Reshaping a minibinder against a bacterial ferredoxin

We start with a helical minibinder of 64 residues, seated against the 2Fe-2S ferredoxin of Granulibacter bethesdensis.

Target sequence: MFPRSSRNKKGRTLRIRERERMPVAIFVNAAGARQEVDVPNGVNLVEAAIDKGVQELAAICGGYLQCATCHVFVEEDFLNRLPPRSVDEDSMLDSTAEPRRENSRLACQIVMNDTLTGIVVHMPDRQM

Starting binder: DILRRFAEEENRVFIRNGATDEAAGRSMLEFNHALKAKGFSKADLREGMPILYHLIERAMRENQ

Folding the sequences together gives this model.
Amino acid sequence: MFPRSSRNKKGRTLRIRERERMPVAIFVNAAGARQEVDVPNGVNLVEAAIDKGVQELAAICGGYLQCATCHVFVEEDFLNRLPPRSVDEDSMLDSTAEPRRENSRLACQIVMNDTLTGIVVHMPDRQM
Amino acid sequence: DILRRFAEEENRVFIRNGATDEAAGRSMLEFNHALKAKGFSKADLREGMPILYHLIERAMRENQ
Repeated sequence: MFPRSSRNKKGRTLRIRERERMPVAIFVNAAGARQEVDVPNGVNLVEAAIDKGVQELAAICGGYLQCATCHVFVEEDFLNRLPPRSVDEDSMLDSTAEPRRENSRLACQIVMNDTLTGIVVHMPDRQM
Repeated sequence: DILRRFAEEENRVFIRNGATDEAAGRSMLEFNHALKAKGFSKADLREGMPILYHLIERAMRENQ
């Protein structure tokens, strides 16, 4: 058994271990159940959700276009980290079954990056 | 009802386009734009979009 040797207050810079980050998004259904989904950088939340079987996102277009069936409410901590809604996304949000709120987005328009890991999105109880 | 008639017309376009996932997305987007261009209210959009959605879903199942 080798003793651990490298801890003192001045040297408490633990050597930063380069661990590959596992970006994650947290989907919360209408009943409050949470599901953590691994989302690689550059992948949108619908692509990842379909892969993991998140049934509450209808996503009838499979994430190809903005079909209004992937409506989510983004928790406030991440809202300002998202790009602005495009004209098409903003327009389609008027047509979601659950009326839009200020924090409404289409999940297919949320593309993972390191600043978004841990993002929490709430799914309405129906998409259409 | 006028919304149903418009949705049925768009569903025929969807079917002609091959009833694919991409065609479904395009039809939902185009229907939303068409209804807005015709001056329908947000309440009308929330009524009409489910009509098209369910027609498309049915057509996708029948095309399997």

The binder presents its second and third helices. At one end, its D21, A24 and Y53 lie against a target loop carrying I60, C61 and Y64. At the other, its L29, N32, H33 and K36 meet the target's helical stretch from D88 to S95, while its M49, P50 and Y53 gather around target M128. Every structure and binding effect we discuss is a computational prediction, with no experimental measurement behind it.

Variant 1. N11->V/D21->R/L29->F yields a binder predicted to grip the target more firmly than the starting design. In helix 2, D21 only rested against target C61 and Y64, whereas the long arginine hydrogen-bonds to the backbone of target A59 and I60. F29 covers target D88 and M92 as leucine did, and binder H33 switches its hydrogen bond from D88 to S91. V11, in helix 1, makes no lasting contact. The arginine is a plausible contributor, but the replacements arrive together, and all three enter the running best.

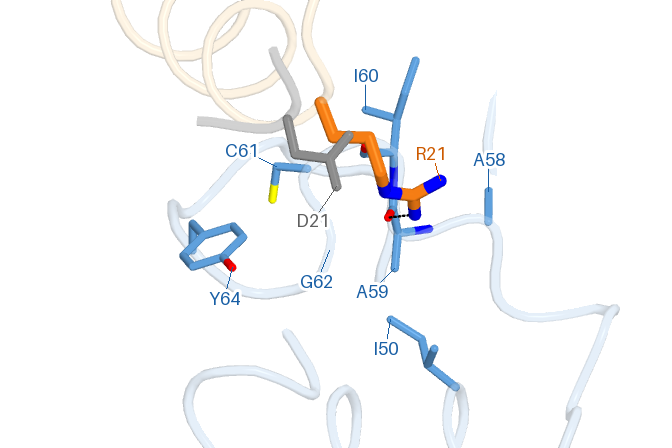
D21->R near target A59, I60 and C61, with the old side chain gray, the new one orange and target residues blue. Each close-up shows one of several predicted models, with close polar atoms joined by dashes; the text goes by what most predictions agree on, which may be fewer bonds.

Variant 2. For predicted binding, G25->Y/F29->T/Y53->V is strongly detrimental. The model finds no dependable placement, so we reason from the old contacts. Binder G25 sits just off target C61, L65 and C67, where a tyrosine may not fit. The smaller threonine and valine probably cover less of target M92 and of the I60, T69 and M128 patch, respectively.

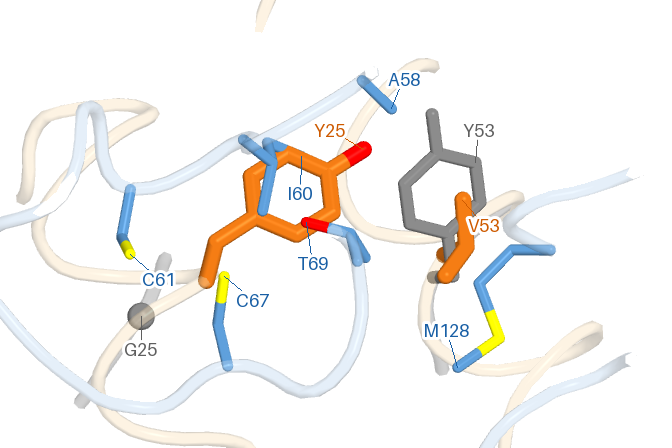
Y53->V and G25->Y, overlaid on the earlier pose, with target I60, C61, C67 and M128.

Variant 3. With R21->D/M28->H/F29->L, the binder is expected to grip the target worse. Aspartate at 21 touches target L65 but cannot donate the hydrogen bonds arginine made to the backbone. H28 keeps target C67 and loses T69. L29 still meets target D88 and M92, though binder H33 lets go of S91. Two of these replacements reverse earlier ones, which suggests that R21, F29 or both are useful.

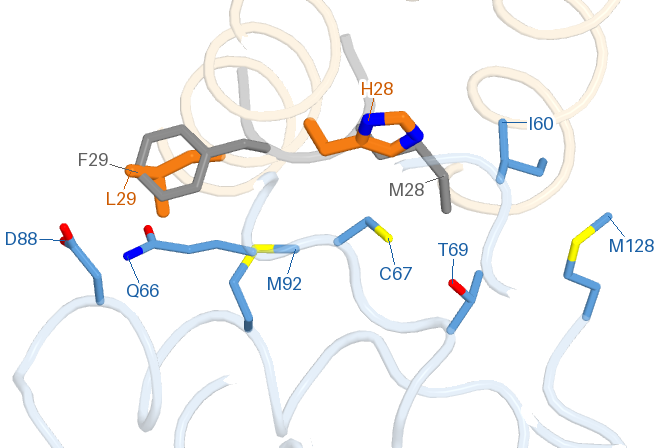
M28->H and F29->L beside target C67, T69, D88 and M92.

Variant 4. Applied to the running best, K36->Y/K42->Y/I56->W is predicted to be very harmful to binding. No reliable bound arrangement emerges. Both binder lysines formed salt bridges with target D94, and K36 also hydrogen-bonded to S91. Tyrosines cannot supply that positive charge. In helix 3, tryptophan adds bulk where I56 only grazed target I60, so crowding could contribute too.

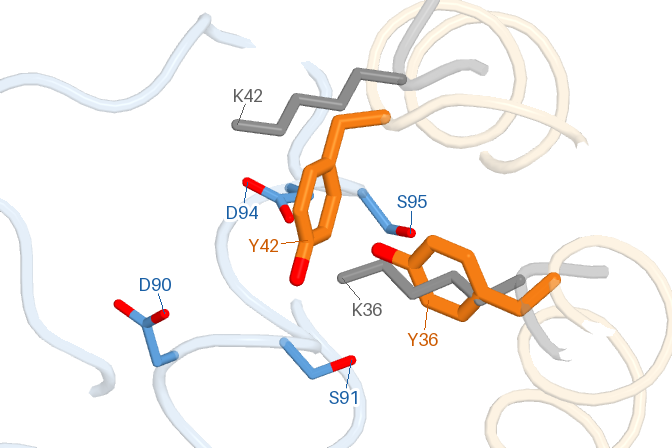
K42->Y and K36->Y, superimposed on the earlier pose, near target S91 and D94.

Variant 5. Once F29->L/N32->S/L45->S is introduced, the modelled interaction weakens sharply, and the binder's position becomes uncertain. Its N32, in helix 2, had hydrogen-bonded to target S91 and S95 while leaning on M92. Serine is polar too, but probably too short to span those partners. The other replacements trim nonpolar surface beside target M92 and at the fringe of D94 and S95.

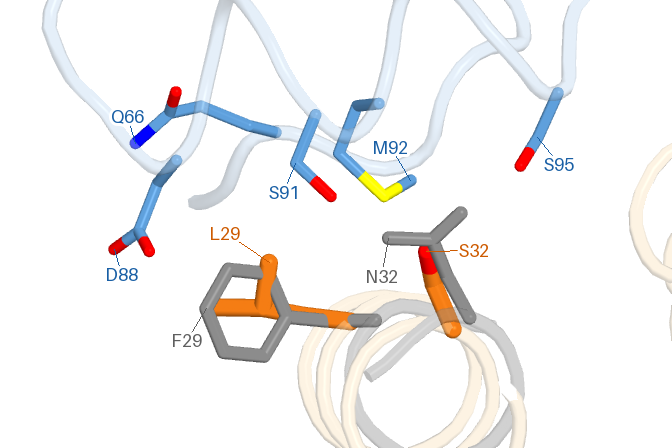
F29->L and N32->S facing target D88, S91, M92 and S95.

Variant 6. P50->Q/R58->K yields a binder that should, by prediction, hold the target more firmly than the running best. Q50 touches target M128 just as proline did, and position 58 stays off the target with either side chain. The contacts do not explain the gain. Removing a proline may let helix 3 form more regularly, but that is conjecture. We carry both replacements forward.

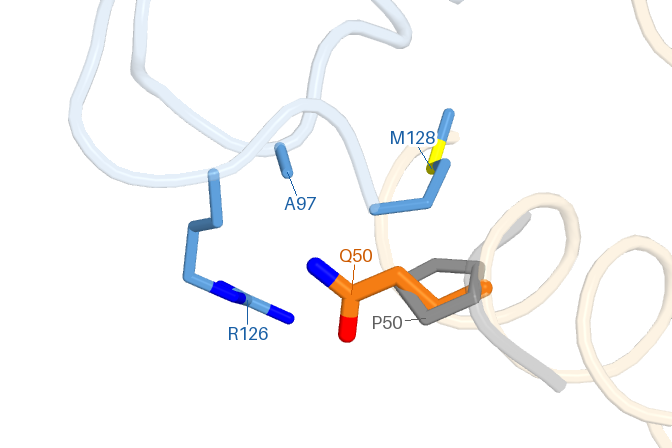
P50->Q with target A97, R126 and M128.

Variant 7. For computed binding, R21->N/N32->K/Y53->Q is highly detrimental, leaving no trustworthy docked structure. Asparagine likely falls short of the target I60 backbone that R21 reached. Lysine puts a long, charged chain where N32 fitted between target S91 and S95. Glutamine offers a polar tip to target I60 and M128. With all these regions disturbed, we cannot single out a cause.

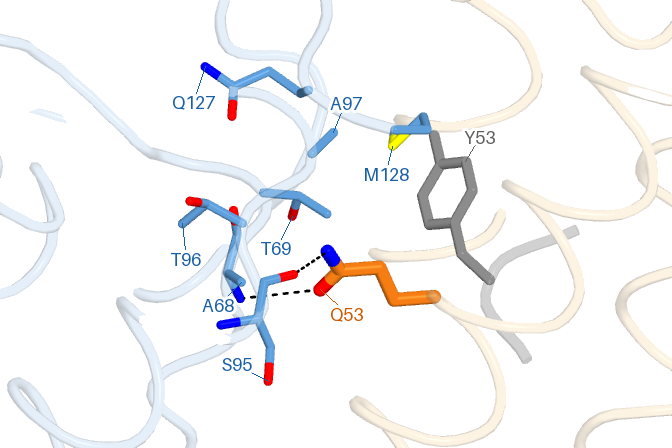
Y53->Q among target T69, Q127 and M128.

Variant 8. With L45->I/Q50->R/Y53->N, all in helix 3, the predicted grip is worse. The short, polar N53 keeps target M128 but loses I60 and T69. R50 leaves M128 and only skims target R126, a like charge, while I45 stays marginal. Binder E57 picks up M128, but the salt bridge from binder K36 to D94 disappears. Poorer coverage of the largely nonpolar patch is a reasonable reading.

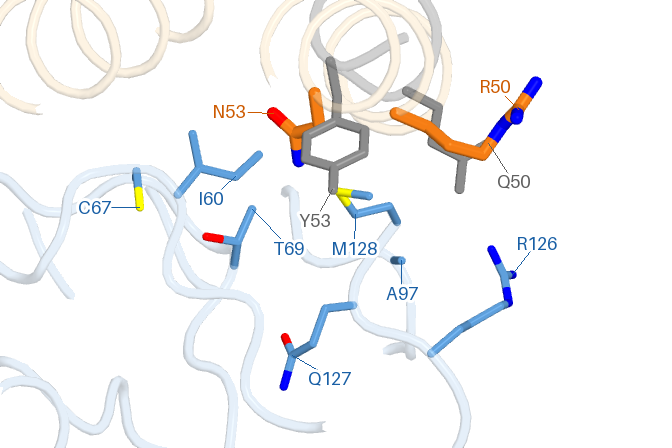
Y53->N and Q50->R near target I60, T69, R126 and M128.

Variant 9. Applied to the running best, F29->S/N32->S/R46->E is predicted to damage binding severely. The model cannot settle on a complex. The serines shrink the binder side chains that covered target M92. In helix 3, R46 had hydrogen-bonded to the backbone of target T96 and rested on A97. Glutamate cannot donate that bond, and its negative charge may be unwelcome near target D94.

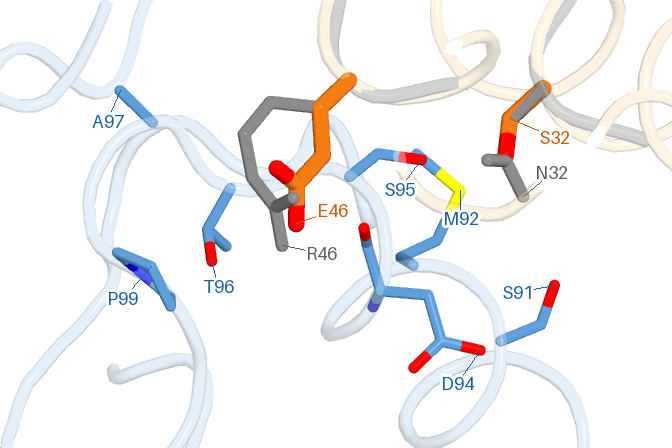
R46->E and N32->S, placed on the earlier pose, beside target S91, S95 and T96.

Variant 10. Once N32->Q/K36->R/L45->W is introduced, the predicted interaction weakens. Q32 preserves the hydrogen bonds to target S91 and S95, and W45 now lies against D94. But R36, though still positive and bonded to S91, lacks lysine's salt bridge to D94, and binder H33 loses S91. The larger side chains may upset the local geometry, even with the charge conserved.

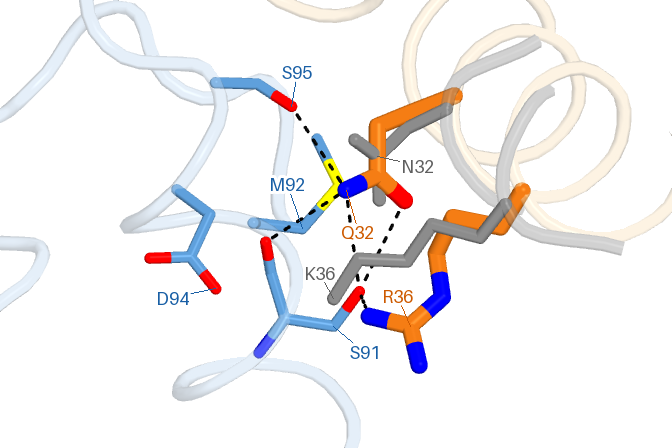
N32->Q and K36->R against target S91, M92, D94 and S95.

Variant 11. G25->F/R46->I yields a binder computed to grip far less firmly than the running best, with no credible placement. Again a ring replaces the glycine beside target C61, L65 and C67, consistent with a shortage of room. But isoleucine also removes the side chain that bonded to the target T96 backbone, so either replacement could be responsible.

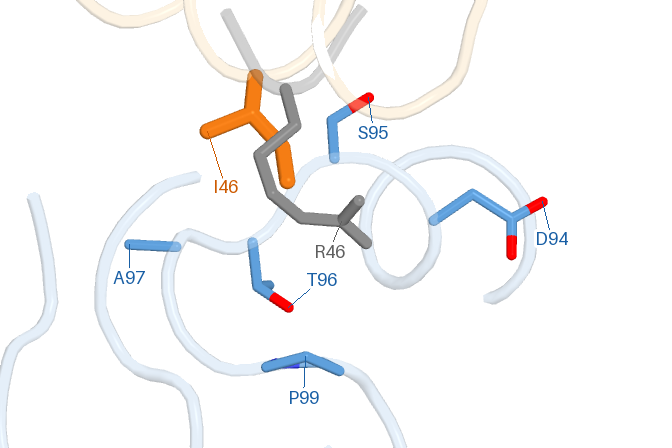
R46->I next to target S95, T96 and A97.

Variant 12. For predicted binding, R46->Y/Q50->I/Y53->F is very unfavorable, and the bound geometry is unresolved. Phenylalanine keeps the ring that lay on target I60, T69 and M128, and isoleucine looks chemically compatible with M128. Losing the flexible arginine beside target T96 is one suspect, though the missing hydroxyl at 53 or the branched side chain at 50 could also matter.

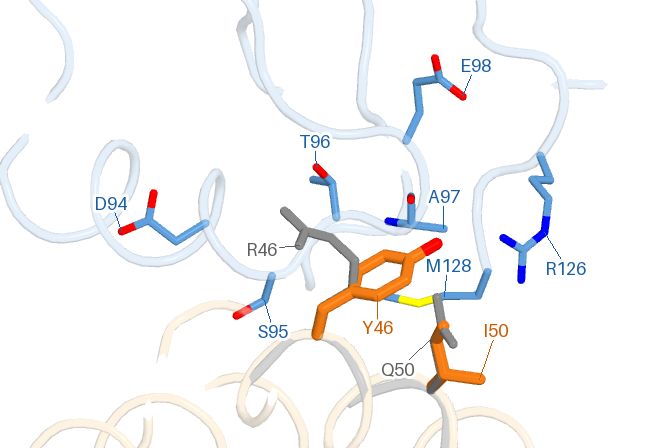
R46->Y and Q50->I, overlaid on the earlier pose, with target T96, A97 and M128.

Variant 13. With E22->N/K36->A/Y53->E, the binder is expected to grip much worse, and the model cannot place it with any assurance. Binder E22 only brushed target L65, so the other replacements are likelier causes. Alanine can reach neither target S91 nor D94, and glutamate brings a charge to I60 and M128, where shedding its water would be costly.

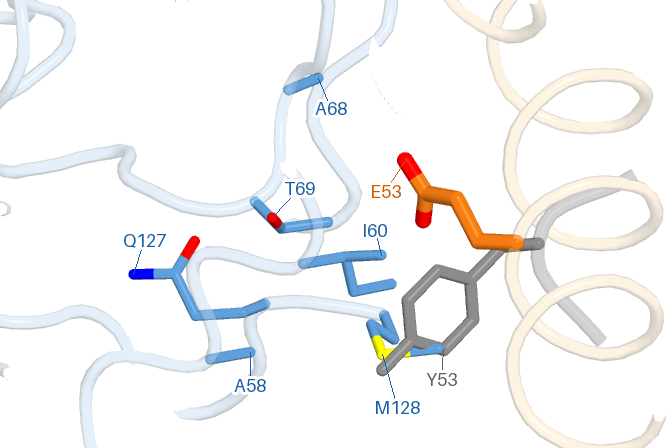
Y53->E near target I60, T69 and M128.

Variant 14. Applied to the running best, K42->G/Y53->M/A59->V is predicted to be greatly beneficial for binding. M53 retains tyrosine's target partners, I60, T69 and M128, while binder M28 gains I60 and binder H54 gains M128. Flexible, nonpolar methionine may let this patch close more snugly, though we never see it tested alone. G42, in the binder's loop, gives up its salt bridge to target D94, but K36 keeps its own. Binder V59 stays clear of the target. All three replacements join the running best.

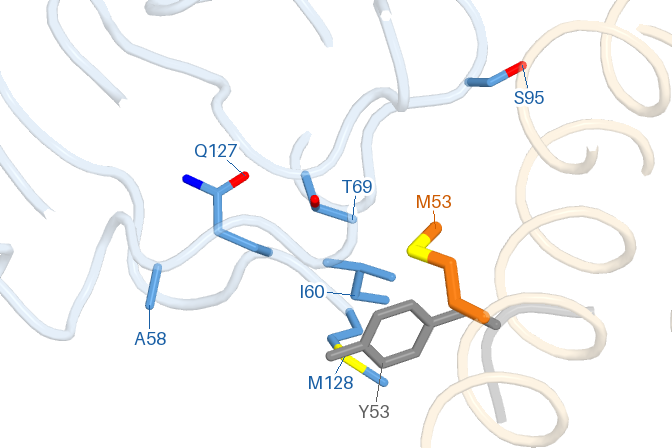
Y53->M among target I60, T69 and M128.

Variant 15. Once E22->I/R26->K/K36->M is introduced in helix 2, the computed interaction becomes much weaker. I22 eases away from target Y64, and K26 loses arginine's faint touch on L65. The biggest contact change is at 36: methionine has roughly lysine's length but no charged tip, and both the hydrogen bonds to target S91 and the salt bridge to D94 vanish. With binder K42 already gone, that bridge may be especially valuable.

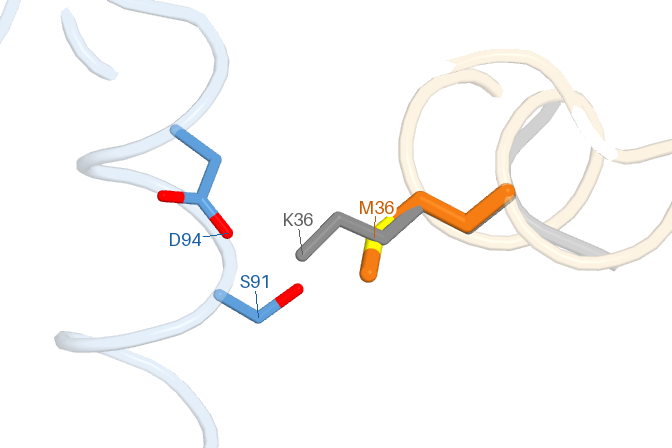
K36->M beside target S91 and D94.

Variant 16. R21->K/R46->Q yields a binder predicted to grip less firmly than the running best. K21 still touches target C61 but loses the hydrogen bonds to the backbone of A59 and I60. Q46 trades a contact with target S95 for a hydrogen bond to the T96 backbone. Since lysine keeps the charge at 21, arginine's reach and broad hydrogen-bonding head may be what counts there, although the change at 46 could share the blame.

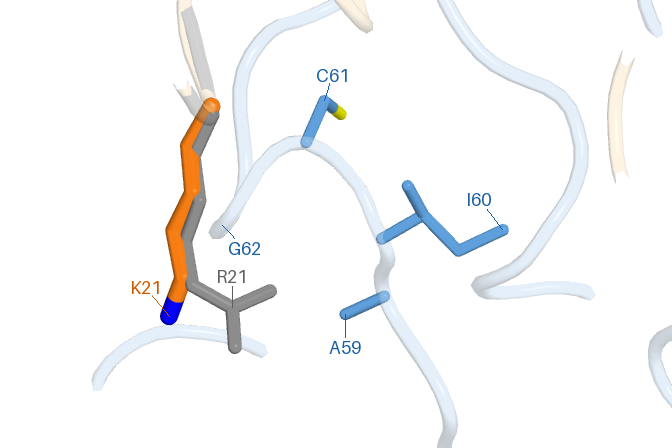
R21->K alongside target A59, I60 and C61.

The best design overall is variant 14, which carries N11->V/D21->R/L29->F/K42->G/P50->Q/Y53->M/R58->K/A59->V. Its interface is modelled with confidence, and its predicted binding is far better than that of the start.

Final binder: DILRRFAEEEVRVFIRNGATREAAGRSMFEFNHALKAKGFSGADLREGMQILMHLIEKVMRENQ

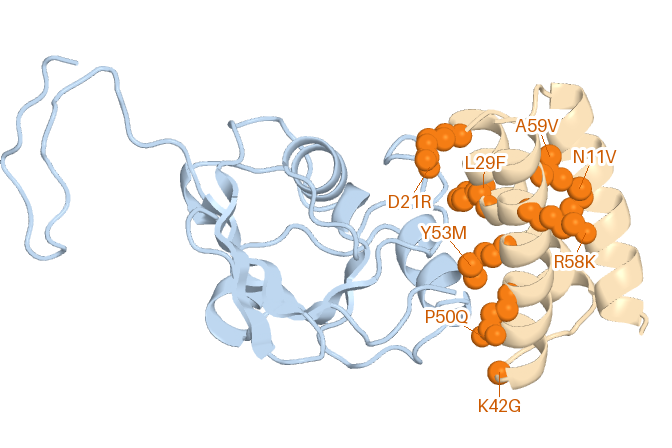
The whole final complex, with the target pale blue, the binder pale orange and side chains that differ from the start as orange spheres.

So what does this target want? Remembering that every variant changes several positions, we find that the predictions favor a nonpolar center with polar anchors on either side. In the center, they favor methionines at binder positions 28 and 53, covering target I60, C67, T69 and M128, and phenylalanine at 29 over target M92. On one side, they favor arginine at 21, donating hydrogen bonds to the backbone of target A59 and I60. On the other, they favor asparagine at 32 between target S91 and S95, histidine at 33 on S91, lysine at 36 linking S91 and D94, and arginine at 46 near S95 and T96. The second salt bridge, from binder position 42, appears dispensable.

The predictions argue against rings in place of binder G25, against short or strongly polar side chains at 53, and against shrinking 29 or 32. They also caution against swaps that merely keep the charge, since neither lysine at 21 nor arginine at 36 reproduces the modelled bonds of the residue it replaces.